Side-chain swaps in a nanobody against a Rieske domain protein

The surface this nanobody covers is a patch of strands, loops and a little helix on a Rieske domain-containing protein from Pseudomonadota, with acidic and hydrophobic side chains lying close together. All structures and outcomes here come from computation, not experiment.

Target sequence: MKTMLRLCAESEVVEGVPVSVELDNIPPLAVYRINDEIYVTDRTCTHGDADLTEGFQDGDEIECPFHGGSFSIKTGEAVNLPCSKPLTTYPVQVIDGIVCIEMPNHSA

Starting nanobody: EVQLVESGGGLVQPGRSLTLSCAASGFTSSILWMGWYRQAPGKQRELVAAIKYGKTSYADSVKGRFTISRDNAKNSIYLQMNSLRPEDTALYYCAAKFLGVNPVYWGQGTQVTVSS

Structure prediction before any mutation:
Amino acid sequence: MKTMLRLCAESEVVEGVPVSVELDNIPPLAVYRINDEIYVTDRTCTHGDADLTEGFQDGDEIECPFHGGSFSIKTGEAVNLPCSKPLTTYPVQVIDGIVCIEMPNHSA
Amino acid sequence: EVQLVESGGGLVQPGRSLTLSCAASGFTSSILWMGWYRQAPGKQRELVAAIKYGKTSYADSVKGRFTISRDNAKNSIYLQMNSLRPEDTALYYCAAKFLGVNPVYWGQGTQVTVSS
């Protein structure tokens, strides 16, 4: 069994406004609400190391604050150039009103 | 302290128009984005429209009827609501997020009621 990380209260995640989550010893994460469903990706844009929570969410896409590229929040796939390398996405469980993911197995 | 003050709500007949306004004050960091949300009785708060640096986003239910705009000099946003329907009845909230700060700040809301 893998350890579950508690990221934030589900109620803190507002539609269209990504939430930044920083925990010890893991890469920063972004938490999103899309049509009342919660999603989690890496916070760092794969193109230019930008903070995606400072970008613009338009439905299920997140635009990087720099360079105008974008990603699908649901799949992590790059949508608009110059972004091409996909984001890591994390399966979400909401447990007792808390957004949770399995402990990431990242080398960072 | 940060304040968001909404105005422009009221009772209107279906098919008519309203303009909502929201003025932001008391902030110390740059406004990252602003938007309008609404909450009807018995429903969760939902995003209506948002704006950042001229980019806009709309809920599908309001596209083509509502327009968000921003006046940077007044630190204000507006929501032009045309062709109003009874389903648009809700408490409308102004929201803002500031650079370097996680919380979204909320206004007190302005009521829009669309009824015959």

Numbering runs sequentially along each chain, without an antibody scheme. Each trial modifies the running best, which is initially the starting design.

For trial 1, consider W33S+V104L. Relative to the running best, predicted affinity is lowered. In the starting binder, Val104 of CDR3 rests against target Val17, while Trp33 of CDR1 has no consistent partner. The variant cannot be placed reliably on the target, so its contacts cannot show which swap is responsible. Neither is kept.

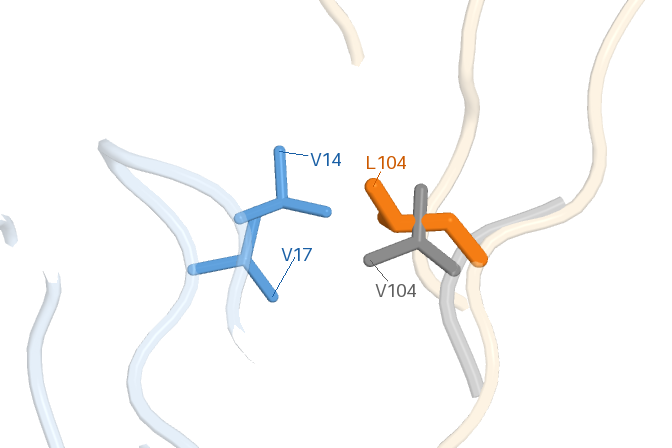
V104L beside target Val14 and Val17, with the old side chain gray, the new one orange and target residues blue. These views use one predicted model apiece and draw its polar contacts as dashes; a bond that most other predictions lack is treated as absent in the text.

Following L32N+L99V in trial 2, the complex shows improved predicted binding. Leu32 in CDR1 simply leans on target Glu54, whereas Asn32 hydrogen bonds to both its side chain and its backbone. Position 99 in CDR3 only grazes that glutamate as either leucine or valine. Elsewhere, binder Lys97 gains a salt bridge to target Glu54 and packing against target Val17. An amide plausibly suits a carboxylate better than a hydrocarbon does, although the swaps are not tested separately. Both carry forward.

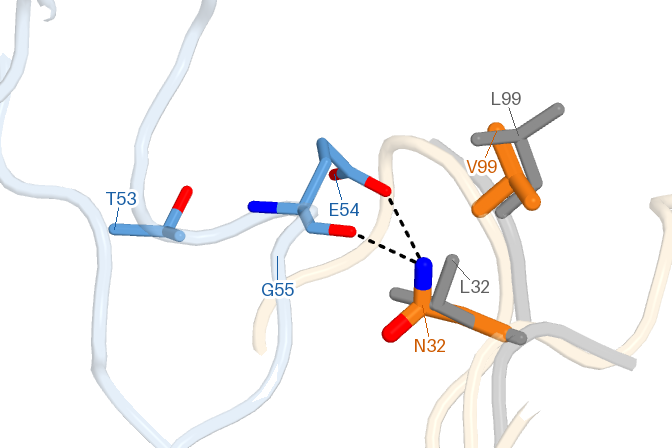
L32N and L99V with target Thr53, Glu54 and Gly55.

Computationally, the binder carrying K55R+S57L in trial 3 binds far less favorably than the running best. Both positions are in CDR2. Lys55 lies against target Phe56 and forms a salt bridge with target Glu63, while binder Ser57 touches the same ring and hydrogen bonds to target Asp58. Leucine cannot supply that bond and adds bulk beside an acid, which may matter, but the variant has no dependable binding geometry to confirm it.

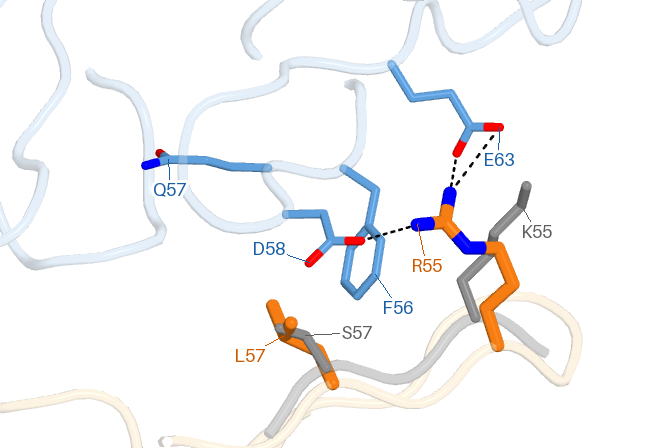
K55R and S57L with target Phe56, Asp58 and Glu63.

Trial 4 is I51L+K52E+T56R+G100R, and the predicted verdict is strongly destabilizing for binding. In CDR2, Ile51 and Thr56 only brush target Phe56, but binder Lys52 lies on that ring and hydrogen bonds to the backbone of target Glu54 and Gly55. Gly100 in CDR3 bonds to target Glu54 through its own backbone. No convincing complex emerges for the variant. The charge reversal is a reasonable suspect, since it removes a hydrogen bond donor and brings an acid toward an acidic patch.

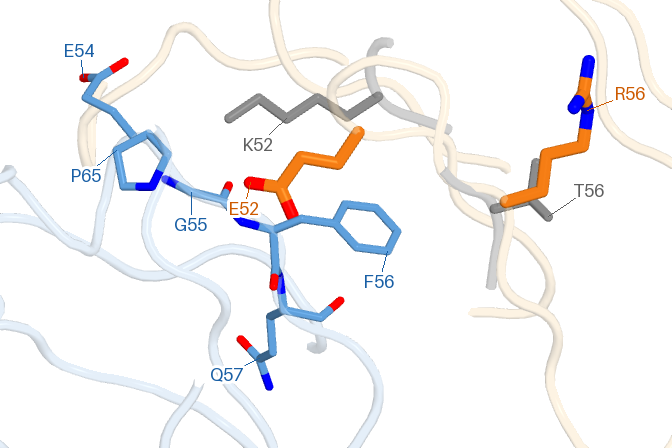
K52E and T56R laid onto the earlier pose, near target Glu54, Gly55 and Phe56.

In trial 5, the calculations indicate that S57N+V104K strongly disfavors complex formation. The swaps replace binder Ser57, which hydrogen bonds to target Asp58, and binder Val104, which now nestles against target Val14 and Val17. The new contacts are uncertain, but a lysine's charge would probably be poorly accommodated beside those valines.

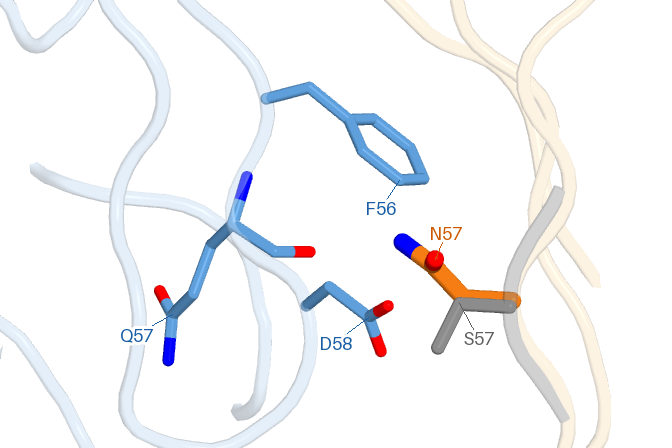
S57N laid onto the earlier pose, near target Phe56, Gln57 and Asp58.

For K55M+N102W, trial 6, the computed call is binding much weakened relative to the running best. Methionine cannot reproduce the salt bridge from binder Lys55 to target Glu63. Tryptophan puts a large ring where Asn102 of CDR3 hydrogen bonds to the backbone of target Ser20. Either change could be costly, and the variant's placement is too uncertain to separate them.

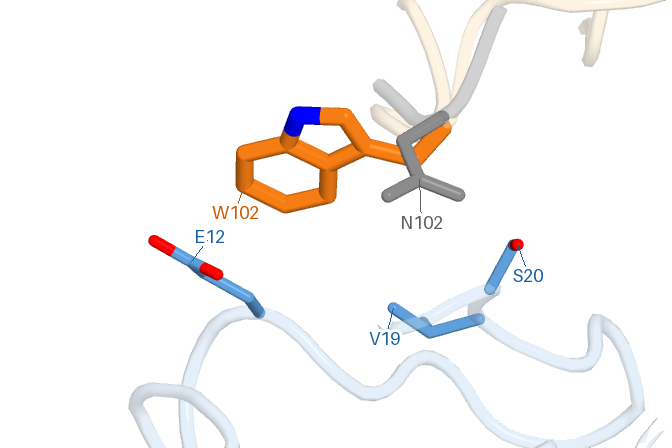
N102W laid onto the earlier pose, near target Glu12, Val19 and Ser20.

Consider A50I+K52R+S57M+V99Y for trial 7. Predicted affinity falls sharply. Binder Ala50, Lys52 and Ser57 all gather around target Phe56, while binder Val99 skims target Glu54. Every replacement is larger, so crowding around the phenylalanine is one possible reading, though there is no trustworthy model of the new interface.

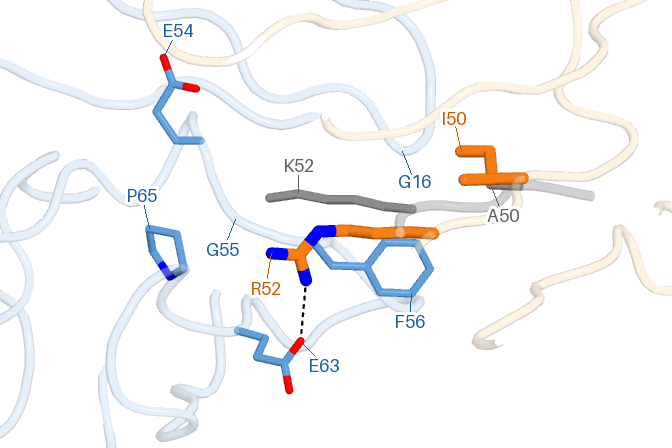
A50I and K52R with target Gly16, Glu54, Phe56 and Glu63.

Following N32R+K55N+T56V+V99H in trial 8, modelled binding is severely impaired. Binder Thr56 and Val99 make only marginal contact beforehand, but binder Asn32 hydrogen bonds to target Glu54 and binder Lys55 pairs with target Glu63. The variant finds no clear docking position. Disturbing both polar attachments may be the cause, as a short, neutral asparagine at 55 cannot form a salt bridge.

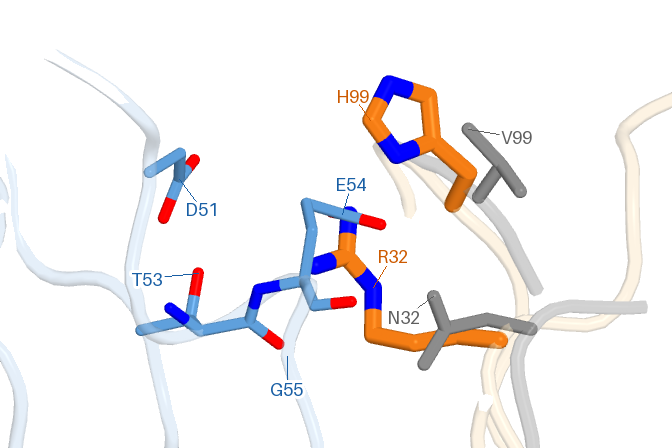
N32R and V99H laid onto the earlier pose, near target Asp51, Thr53 and Glu54.

Computationally, the binder carrying N32D+S57K+V99R+V104L in trial 9 binds less favorably than the running best. Its Lys57 turns the hydrogen bond with target Asp58 into a salt bridge. However, its Asp32 sets a negative charge beside target Glu54, where asparagine offered hydrogen bonds. Binder Arg99 has no lasting contact, and binder Leu104 keeps target Val17 but loses Val14. Packing also disappears between binder Leu47, Ala50 and Lys55 and target Glu15, Phe56 and Glu63, respectively. Repulsion and lost packing seem to outweigh the new salt bridge.

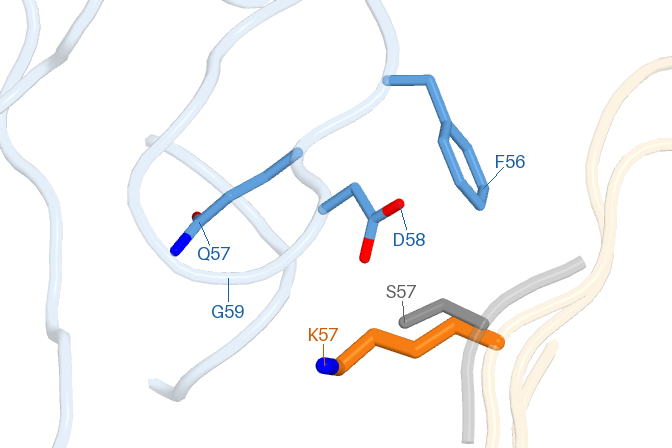
S57K with target Phe56, Gln57, Asp58 and Gly59.

Trial 10 is G100Q+V104I, with a predicted verdict of strongly destabilizing. Binder Gly100 makes a backbone hydrogen bond to target Glu54, and binder Val104 fits against target Val14 and Val17. Glycine allows backbone angles that other residues resist, so glutamine might distort the loop, and isoleucine might fit the valines less well. Without a reliable bound structure, both ideas remain inferences.

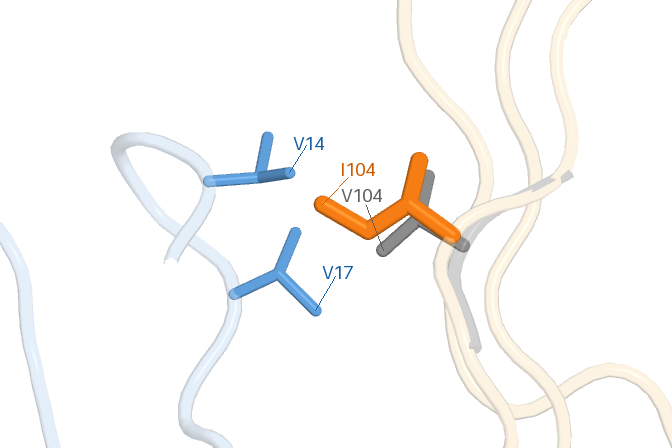
V104I laid onto the earlier pose, near target Val14 and Val17.

In trial 11, the calculations indicate that N32R+W33V+K52V+V99K heavily disfavors the complex. Binder Trp33 by now contacts target Val17 and Phe56, and valine offers much less surface. Valine at binder position 52 cannot make lysine's hydrogen bonds to the target backbone. Binder Asn32, bonded to target Glu54, and the lightly engaged Val99 change too. The variant has no well-defined pose, so the blame cannot be divided. The trial 2 design remains the running best.

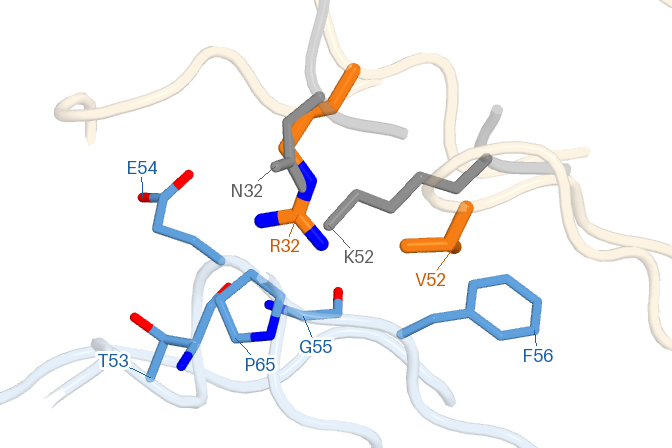
N32R and K52V laid onto the earlier pose, near target Glu54, Gly55 and Phe56.

For K55R+S57N+F98K+V99Y, trial 12, the computed call is improved binding. Binder Arg55 stays on target Phe56 and bridges to target Asp58 as well as Glu63, which its broad guanidinium group is suited to do. Binder Asn57 keeps the contact with the ring but gives up serine's hydrogen bond. In CDR3, Tyr99 settles against target Glu54, which valine hardly reached, and position 98 has no steady contact before or after. Binder Gln44 gains a hydrogen bond to target Asp36, and binder Asn102 now meets target Val19. In exchange, binder Asn32 loses its bond to the target Glu54 backbone, and binder Trp33 and Tyr37 come off target Phe56 and Val14, respectively.

All four swaps carry forward. K55R, S57N and V99Y each appear earlier in much poorer combinations, so a losing set does not condemn every member.

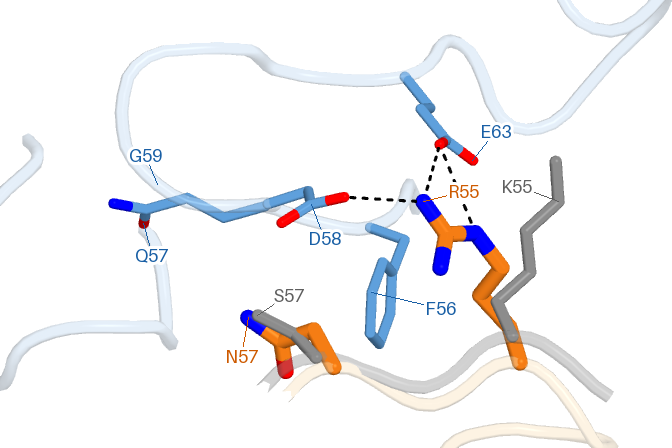
K55R and S57N with target Phe56, Asp58 and Glu63.

For trial 13, consider N57I+V104L. Expected affinity is lowered relative to the new running best. Binder Ile57 touches target Asp58 in addition to Phe56, and binder Leu104 meets target Val17 as valine did. Binder Tyr37 regains target Val14, while binder Asn102 loses its packing on target Val19. These modest exchanges do not clearly explain the decline.

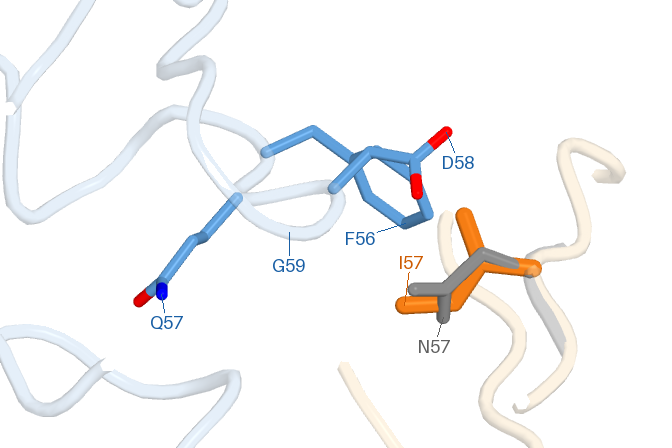
N57I with target Phe56, Gln57, Asp58 and Gly59.

Following R55P+K97N in trial 14, predicted binding is greatly impaired. The swaps remove the positive charges that pair binder Arg55 with target Asp58 and Glu63, and binder Lys97 with target Glu54. Proline may also strain CDR2. The variant cannot be docked with confidence, but losing salt bridges from both loops is a likely explanation.

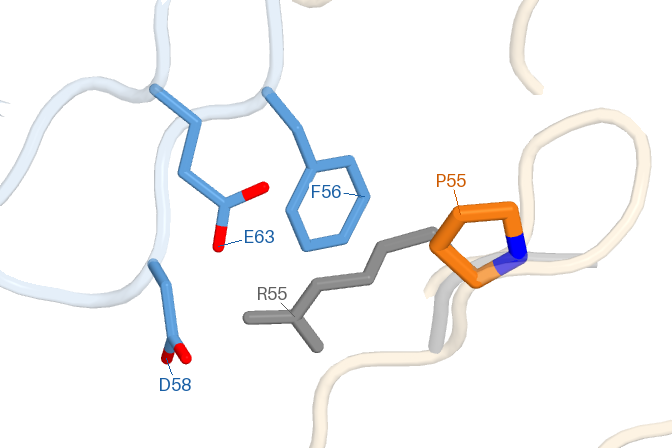
R55P laid onto the earlier pose, near target Phe56, Asp58 and Glu63.

Computationally, the binder carrying A50R+R55K in trial 15 binds far less favorably than the running best. Binder Ala50 just reaches target Phe56, and binder Arg55 spans target Asp58 and Glu63. The new arrangement is unresolved. Since lysine at 55 serves in earlier running bests, suspicion falls more on fitting arginine into an alanine's space, though that swap is not isolated.

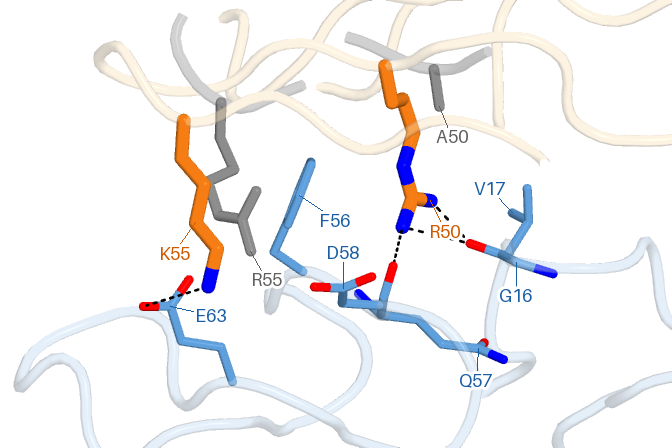
A50R and R55K with target Val17, Phe56, Asp58 and Glu63.

In trial 16, the calculations indicate that K97R+V101T favors complex formation. Arg97 in CDR3 preserves lysine's packing on target Val17 and salt bridge to target Glu54, and adds hydrogen bonds to the backbone of target Pro18 and Thr53. Binder position 101 remains at the fringe of target Glu54. Binder Lys52 gains a salt bridge to that glutamate, and binder Tyr37 and Val104 return to target Val14. Arginine's extra hydrogen bond donors offer a plausible explanation, although the threonine may contribute. Both swaps are kept.

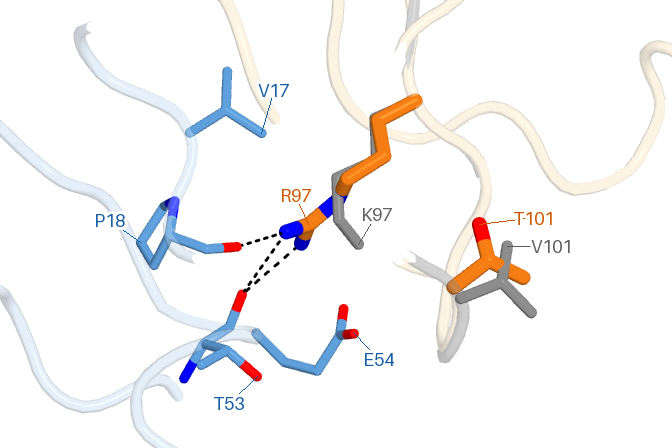
K97R and V101T with target Val17, Pro18, Thr53 and Glu54.

The overall best is the trial 16 design, which is predicted to bind far better than the start and has a confidently modelled interface. Its net changes are L32N+K55R+S57N+K97R+F98K+L99Y+V101T.

Final sequence: EVQLVESGGGLVQPGRSLTLSCAASGFTSSINWMGWYRQAPGKQRELVAAIKYGRTNYADSVKGRFTISRDNAKNSIYLQMNSLRPEDTALYYCAARKYGTNPVYWGQGTQVTVSS

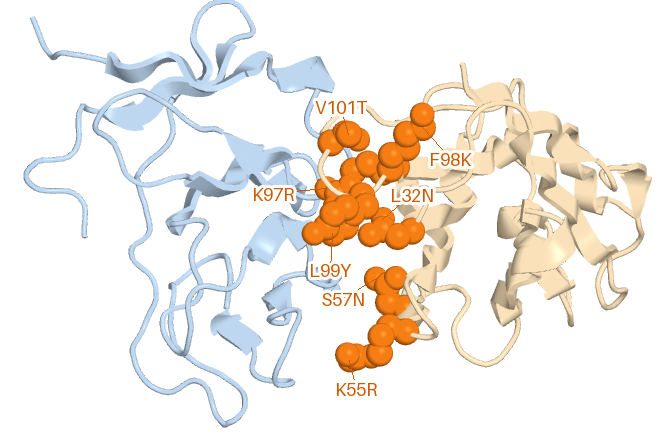
The whole final complex, with the target pale blue, the binder pale orange and side chains that differ from the start as orange spheres.

The predictions favor a binder that meets this target's acids with long, positive side chains that can also pack. Binder Arg97 and Lys52 converge on target Glu54 and nearby backbone, while binder Arg55 pairs with target Glu63. Binder Lys52, Arg55 and Asn57 surround target Phe56. In CDR3, an aromatic Tyr99 and the backbone of Gly100 also engage target Glu54, and the small, polar Asn102 bonds to the backbone of target Ser20. Target Val14 and Val17 call for hydrophobic cover, supplied by binder Trp33 and Val104 with framework Tyr37 and Trp106, while framework Leu47 lies against target Glu15.

The predictions argue against acids at binder positions 32 and 52, loss of positive charge at 52, 55 or 97, and bulky residues at 50, 100 or 102. Every variant that replaces binder Trp33 or Val104 also ranks lower. Because all swaps come in groups, these preferences are inferred from combinations. Extra positive charge alone does not appear to be enough: the favored designs place it within reach of a target acid and keep the neighboring hydrophobic patch covered.